Biochemist: The target is a bacterial Pleckstrin homology domain-containing protein from Peptostreptococcaceae.

Its sequence: MFGFGKRKSKEVVPVGLKDLNKKEIEIHNLLQEKVKDYLLDDEAVYQEGRLMKTSYFATNKRIITIFAASNKLRGVQVNSYYYSNMVGVKYNEGLSKKLNYDIITIDLKGTIEKLTIQLPAEVTREMYKTISEYISVNNI

The starting minibinder: SEAEELIEKALEIKEQIKERGEIVTWLLEIKVKIEEVEENPDDEENLEELEFIIDGLQQVLDVAKSQ

This is the structural model for those sequences.
């Protein structure tokens, strides 16, 4: 849930993004509008974040990832990971004091593959709660 | 060179993560950053970004190994 309008002059940016990439922030803002093209009618985004060139959107149904290396937004790669296909979620606090990024690891149905998400700790923690809530509904 | 060493590190860690079955969206980013470093190997900002990605992926790999 990012701010809207000009009054957010003291917006806080994750350290890795702030130091390296005004363009990455701009791209994420554009992807916040673009992700709406992929949302279902009754779908809403609860948390969002970006690390490097990938933006993450946690909705009431899935995790959507969009890989976009430039603000032209042509040829983006969009992936969907539905909560109904997740069987477990694990949270690890990041090992680096410098990065302050935490890690979510998700077990998926029908494969040994695991989805791994790494974002600033505050966003990652809120995403973990969303994933956990929707996994519990689907797996009880 | 420094660029070549970082690229070799990036490719090694990418492969180890894939061998363990991890779906880490940063793997797409690391490919793009490797290409940017190859195009301009003296760009200090590109090297710093590649090193940042390597460090993040190493953290993911370390977590996976501890499980």

Structural biologist: All structures and binding changes here are computed predictions, unconfirmed by measurement.

Biochemist: What does Ile23Leu + Val24Ala + Phe52Pro + Val60Met do to the binder?

Structural biologist: Predicted binding is reduced, so the starting design remains the parent. There, Ile23 lies against target Glu113, Lys114 and Leu115, both valines touch target Thr116, and Phe52 meets target Leu51, Met52 and Leu99. The variant cannot be placed reliably, but proline may both remove that aromatic packing and distort helix 3.

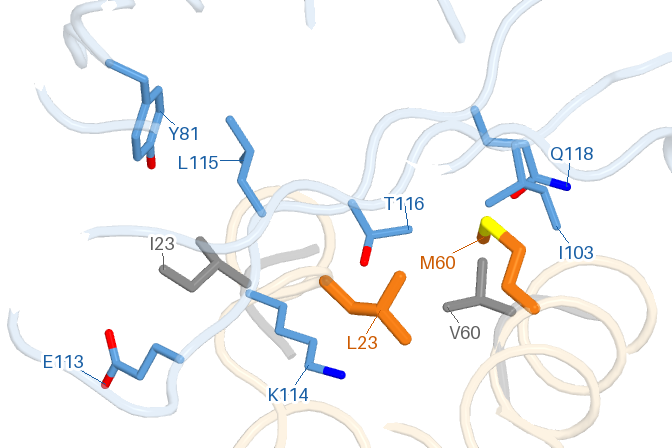
Ile23Leu + Val60Met overlaid on the parent's pose, with old side chains gray, new ones orange and target residues, including Leu115 and Thr116, blue. In every panel, a dashed line is a polar contact in that particular model; some don't hold up in repeat predictions, and the text doesn't count them.

Biochemist: What about Glu29Arg + Lys33Arg + Gln67Glu?

Structural biologist: A predicted loss, and the parent stays. Its Glu29 hydrogen-bonds to target Thr54, Lys33 sits near target Lys53, and Gln67 bonds to target Lys90. The variant's binding mode is uncertain, though extra positive charge beside target Lys53 could be repulsive.

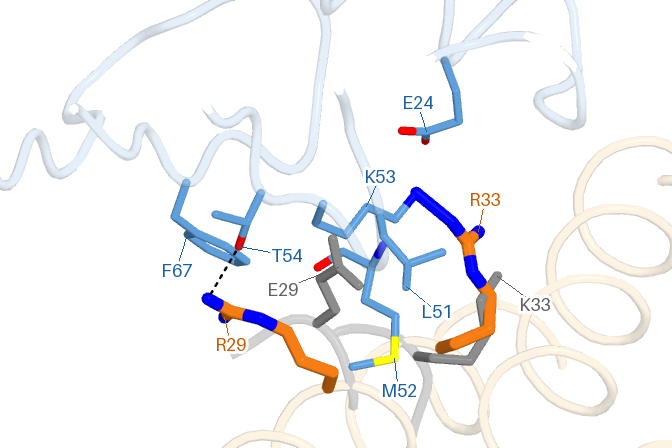
Glu29Arg + Lys33Arg near target Met52, Lys53 and Thr54.

Biochemist: How does Thr25Pro + Leu28Gln + Gly56Leu + Val60Thr fare?

Structural biologist: Predicted binding is greatly improved, making this the parent. In helix 3, Gly56 only grazes target Gln118, whereas leucine reaches target Leu51, Leu99, Tyr101 and Gln118. In the binder's loop, Pro25 gives up a hydrogen bond to target Tyr56 but rests against that ring, Thr65 and Leu115. Binder Gln28 and Thr60 add hydrogen bonds to target Gln77 and Gln118, respectively. Filling a hydrophobic gap while satisfying nearby polar groups probably helps, although no single mutation can take the credit.

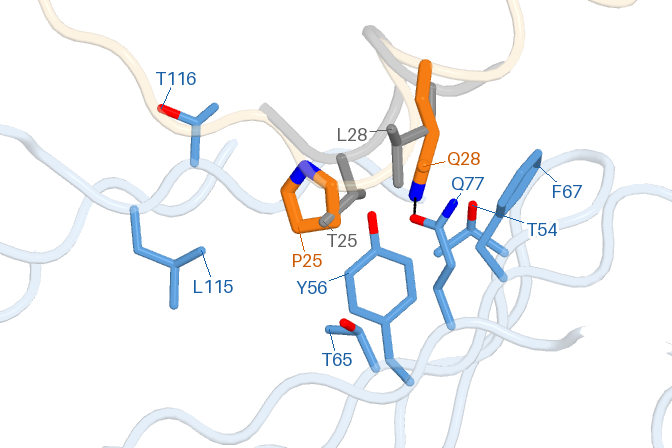
Thr25Pro + Leu28Gln with target Tyr56, Thr65, Phe67 and Gln77.

Biochemist: And Glu36Leu + Val63Pro?

Structural biologist: The pair is computed to be strongly unfavorable and is dropped. In the parent, Glu36 has no lasting target contact, while Val63 touches target Asn92 and Ile103. No dependable complex emerges, but proline lacks the amide hydrogen a helix needs and may disrupt helix 3.

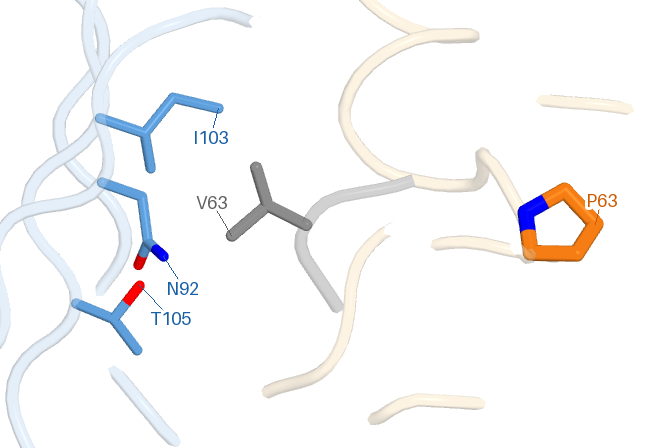
Val63Pro overlaid on the parent's pose, beside target Asn92, Ile103 and Thr105.

Biochemist: What happens with Ile34Lys + Gln59Leu?

Structural biologist: There is a predicted gain, and both carry forward. Binder position 34 stays off the interface. Gln59 hydrogen-bonds to target Gln118 and the Tyr101 backbone; leucine gives up those bonds and lies against target Gly94 and Tyr101. Binder Phe52 also gains contact with target Leu51 and Met52. A nonpolar side chain may be cheaper to bury here, though Lys34 could contribute indirectly.

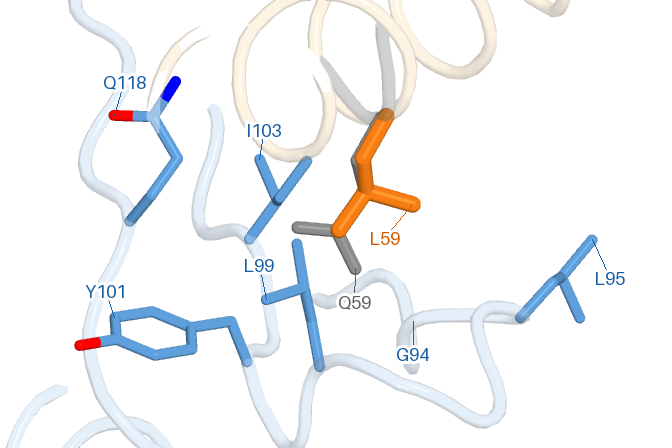
Gln59Leu among target Gly94, Tyr101 and Gln118.

Biochemist: How about Ile53Val + Val63Met?

Structural biologist: Predicted binding is reduced, so neither is kept. Both helix 3 positions retain their partners: target Met52 for 53, and target Asn92 and Ile103 for 63. The contacts do not explain the loss.

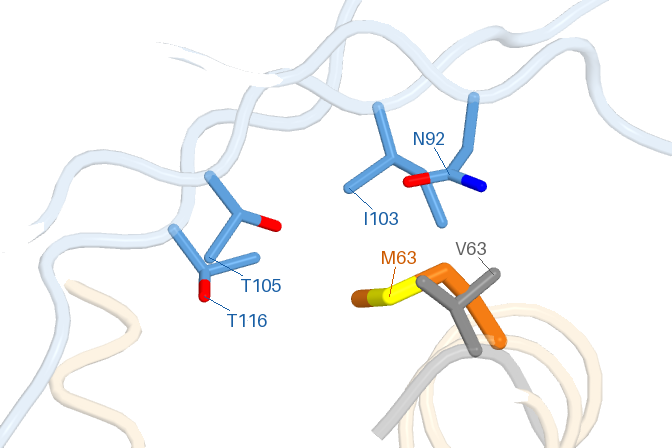
Val63Met beside target Asn92 and Ile103.

Biochemist: What comes of Ile23Ser + Glu49Gln + Leu56Val + Gln67Arg?

Structural biologist: A large predicted loss leaves the parent in place. Its Glu49 has no steady partner, and Gln67 hydrogen-bonds to target Thr105. The variant has no trustworthy placement, but shortening Ile23 and Leu56 plausibly weakens two packing sites, around target Leu115 and Leu51.

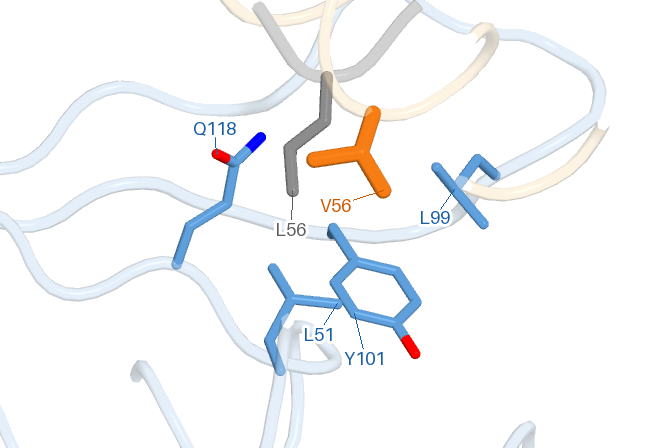
Leu56Val with target Leu51, Leu99, Tyr101 and Gln118.

Biochemist: And the trial with Trp26Ile + Asp55Met?

Structural biologist: It is computed to be unfavorable and is set aside. Binder Trp26 spans target Leu51, Met52 and Thr54 and hydrogen-bonds to Gln118; isoleucine retains only Leu51. Binder Met55 still touches target Leu99 but cannot make aspartate's salt bridge to target Lys98. Either missing polar interaction could matter, as could the lost ring surface.

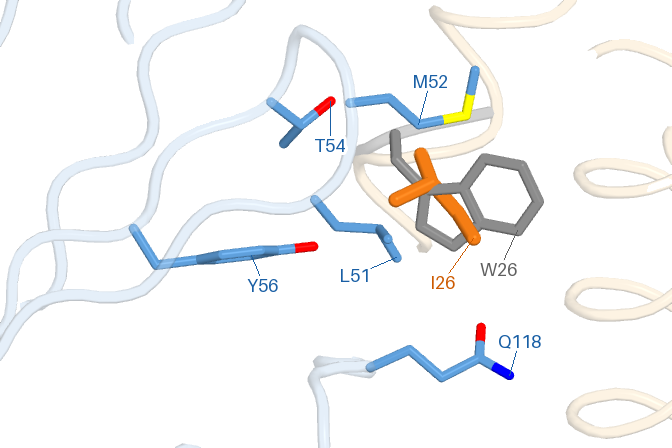
Trp26Ile near target Leu51, Met52 and Gln118.

Biochemist: What does Glu22Thr + Asp43Ser do?

Structural biologist: Predicted binding is improved, and this becomes the parent. Both sit in binder loops, with 43 making no steady target contact. Thr22 replaces glutamate's hydrogen bond to target Thr116 with packing, while the backbones of binder Ile23 and Leu56 gain bonds to target Thr116 and Gln118, respectively. Threonine favors extended backbones, which may help the loop pair with the target strand.

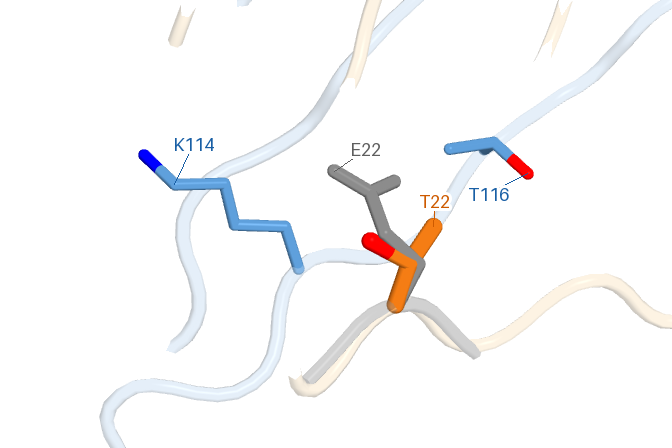
Glu22Thr alongside target Lys114 and Thr116.

Biochemist: What about Glu29Gly + Glu36Asp + Phe52Asp + Ile53Leu?

Structural biologist: These bring a predicted loss and are discarded. Binder Glu29 contacts target Met52, Lys53 and Phe67 and hydrogen-bonds to Lys53 and Thr54; glycine scarcely reaches this patch. Binder Asp52 gains a salt bridge to target Lys98 but loses phenylalanine's packing with target Leu51 and Tyr101. Contacts at binder positions 36 and 53 change little. The new ion pair apparently cannot offset what is removed.

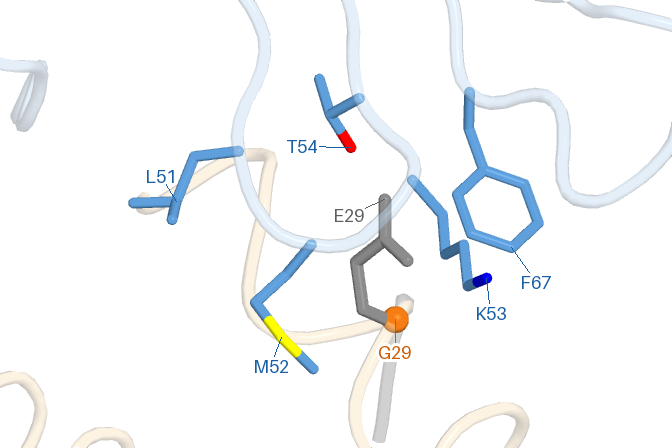
Glu29Gly near target Met52, Lys53, Thr54 and Phe67.

Biochemist: How does Pro25Asn + Leu56Asn turn out?

Structural biologist: Predicted binding is sharply reduced, so the parent stands. Asn25 loses proline's fit against target Tyr56, Thr65 and Leu115. Asn56 hydrogen-bonds to target Gln118 but abandons target Leu51 and Tyr101. A small amide seems a poor substitute for nonpolar surface at these sites.

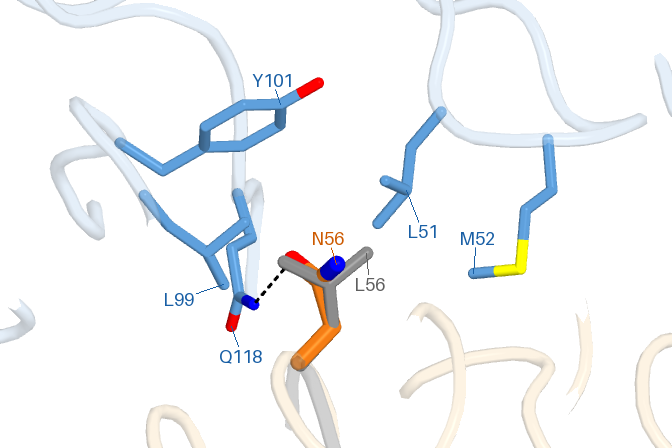
Leu56Asn with target Leu51, Tyr101 and Gln118.

Biochemist: And Glu29Met + Asp55Asn + Leu56Ile + Val63Met?

Structural biologist: The predicted loss is large, and none carries forward. Met29 preserves packing but loses the hydrogen bonds to target Lys53 and Thr54, while Asn55 forfeits the salt bridge to target Lys98. Ile56 finds hydrophobic partners but leaves target Gln118, and Met63 leaves target Leu95. Binder Trp26 and Gln28 lose hydrogen bonds too, suggesting that packing alone is insufficient.

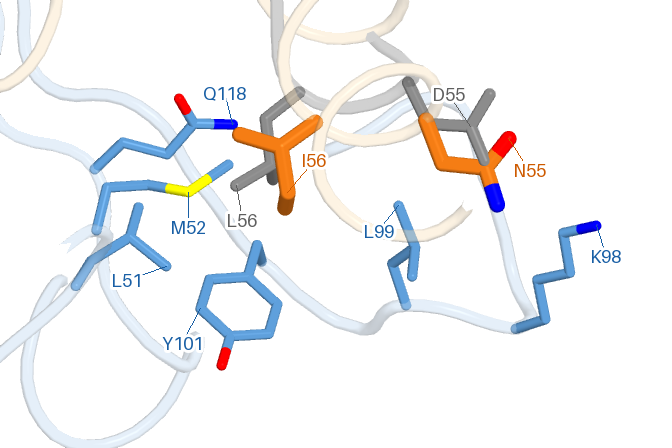
Leu56Ile + Asp55Asn near target Leu51, Lys98, Leu99 and Gln118.

Biochemist: What is the effect of Ile23Ala + Leu59Arg?

Structural biologist: It is computed to be strongly unfavorable, so the parent is retained. Ala23 keeps backbone pairing with target Lys114 and Thr116 but loses the packing along target residues 113 to 115. Arg59 bonds to the target Glu93 backbone while giving up leucine's contacts with target Ser96 and Leu99. Lost loop packing and a charge among nonpolar neighbors may both cost.

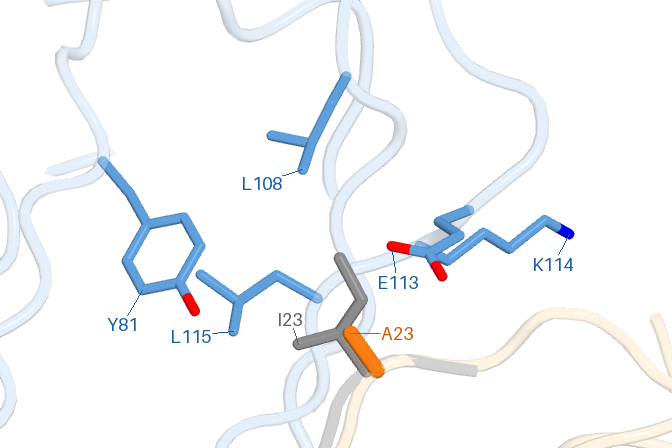
Ile23Ala beside target Glu113, Lys114 and Leu115.

Biochemist: What about Ile23Val + Leu56Arg?

Structural biologist: Predicted binding is greatly reduced, and the pair is dropped. Val23 keeps isoleucine's partners. Arg56 loses target Tyr101 and lies against target Leu51 and Met52, while binder Trp26 loses those two residues and its bond to target Gln118. Arginine may be crowding out the tryptophan, though its effect is not isolated.

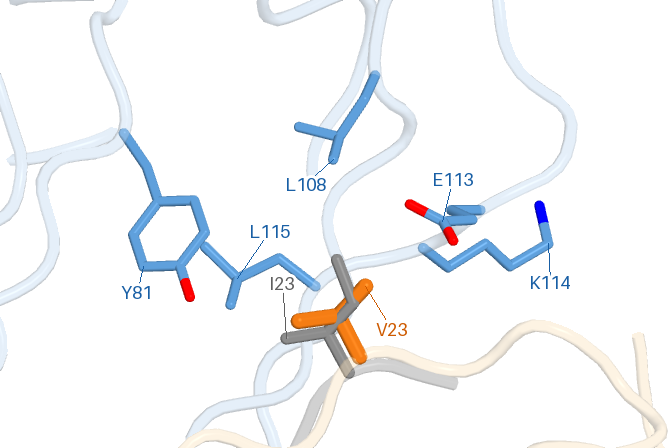
Ile23Val with target Tyr81, Glu113, Lys114 and Leu115.

Biochemist: How does Leu59Arg + Val63Glu fare?

Structural biologist: With a large predicted loss, it does not replace the parent. Binder Glu63 forms a salt bridge with target Lys90, and Arg59 bonds to the target Tyr101 backbone. However, both positions lose target Leu95, and binder Asp55 loses its salt bridge. This stretch of helix 3 seems better served by nonpolar side chains.

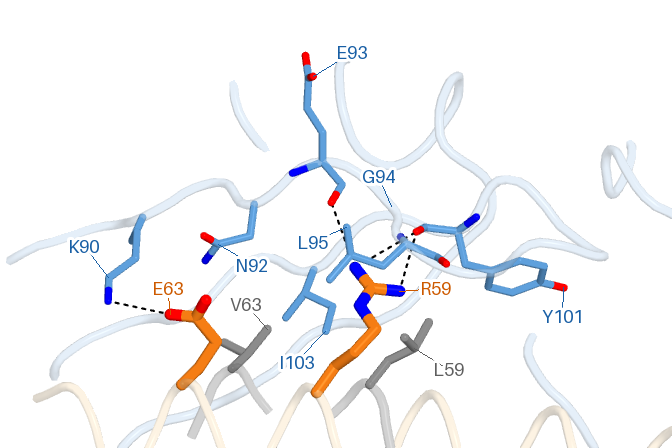
Leu59Arg + Val63Glu near target Lys90, Asn92, Leu95 and Tyr101.

Biochemist: And Glu2Lys + Gln16Glu + Leu27Ile?

Structural biologist: Predicted binding is improved, and all three are kept. Binder positions 2 and 16 in helix 1 and 27 in helix 2 have no steady target contact before or after. Binder Trp26 and Glu29 actually lose interactions with target Thr54, so the contacts leave this gain unexplained.

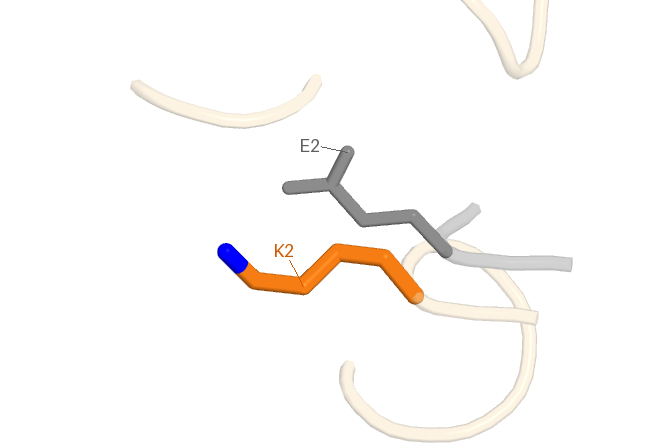
Glu2Lys, with no target residue close enough to draw.

Biochemist: Which design is best overall?

Structural biologist: That one, with a large predicted gain over the start and a confidently modelled interface. It carries Glu2Lys + Gln16Glu + Glu22Thr + Thr25Pro + Leu27Ile + Leu28Gln + Ile34Lys + Asp43Ser + Gly56Leu + Gln59Leu + Val60Thr.

Its sequence: SKAEELIEKALEIKEEIKERGTIVPWIQEIKVKKEEVEENPDSEENLEELEFIIDLLQLTLDVAKSQ

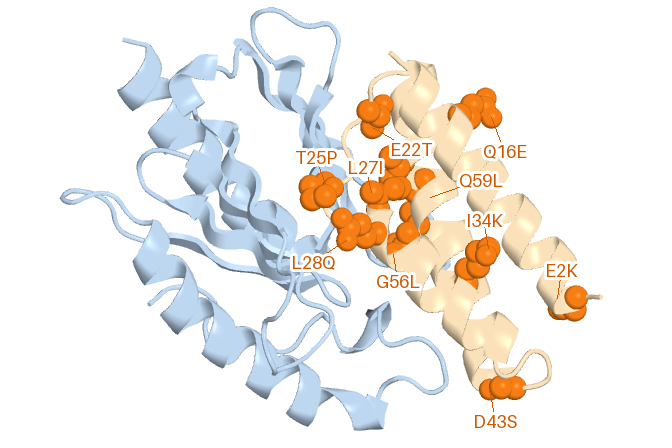
The whole final complex, with the target pale blue, the binder pale orange and side chains differing from the start as orange spheres.

Biochemist: So what does this target want from a binder?

Structural biologist: Mutations come in groups here, so individual preferences are inferences. The predictions favor a binder loop whose backbone pairs with target Lys114 and Thr116, with Thr22, Ile23 and Pro25 supplying close packing and Trp26 laying a broad ring over target Leu51 and Met52.

Along helix 3, they favor a hydrophobic face of Phe52, Ile53, Leu56, Leu59 and Val63, with Leu56 against target Leu51, Tyr101 and Gln118. Matched polar groups surround it: binder Trp26 and Thr60 with target Gln118, binder Gln28 with target Gln77, binder Glu29 with the target Lys53 backbone, and binder Asp55 with target Lys98.

They disfavor variants that put proline in helix 3, replace binder Ile23, Glu29 or Leu56, or place charges at binder positions 52, 56, 59 or 63, even where a new salt bridge forms.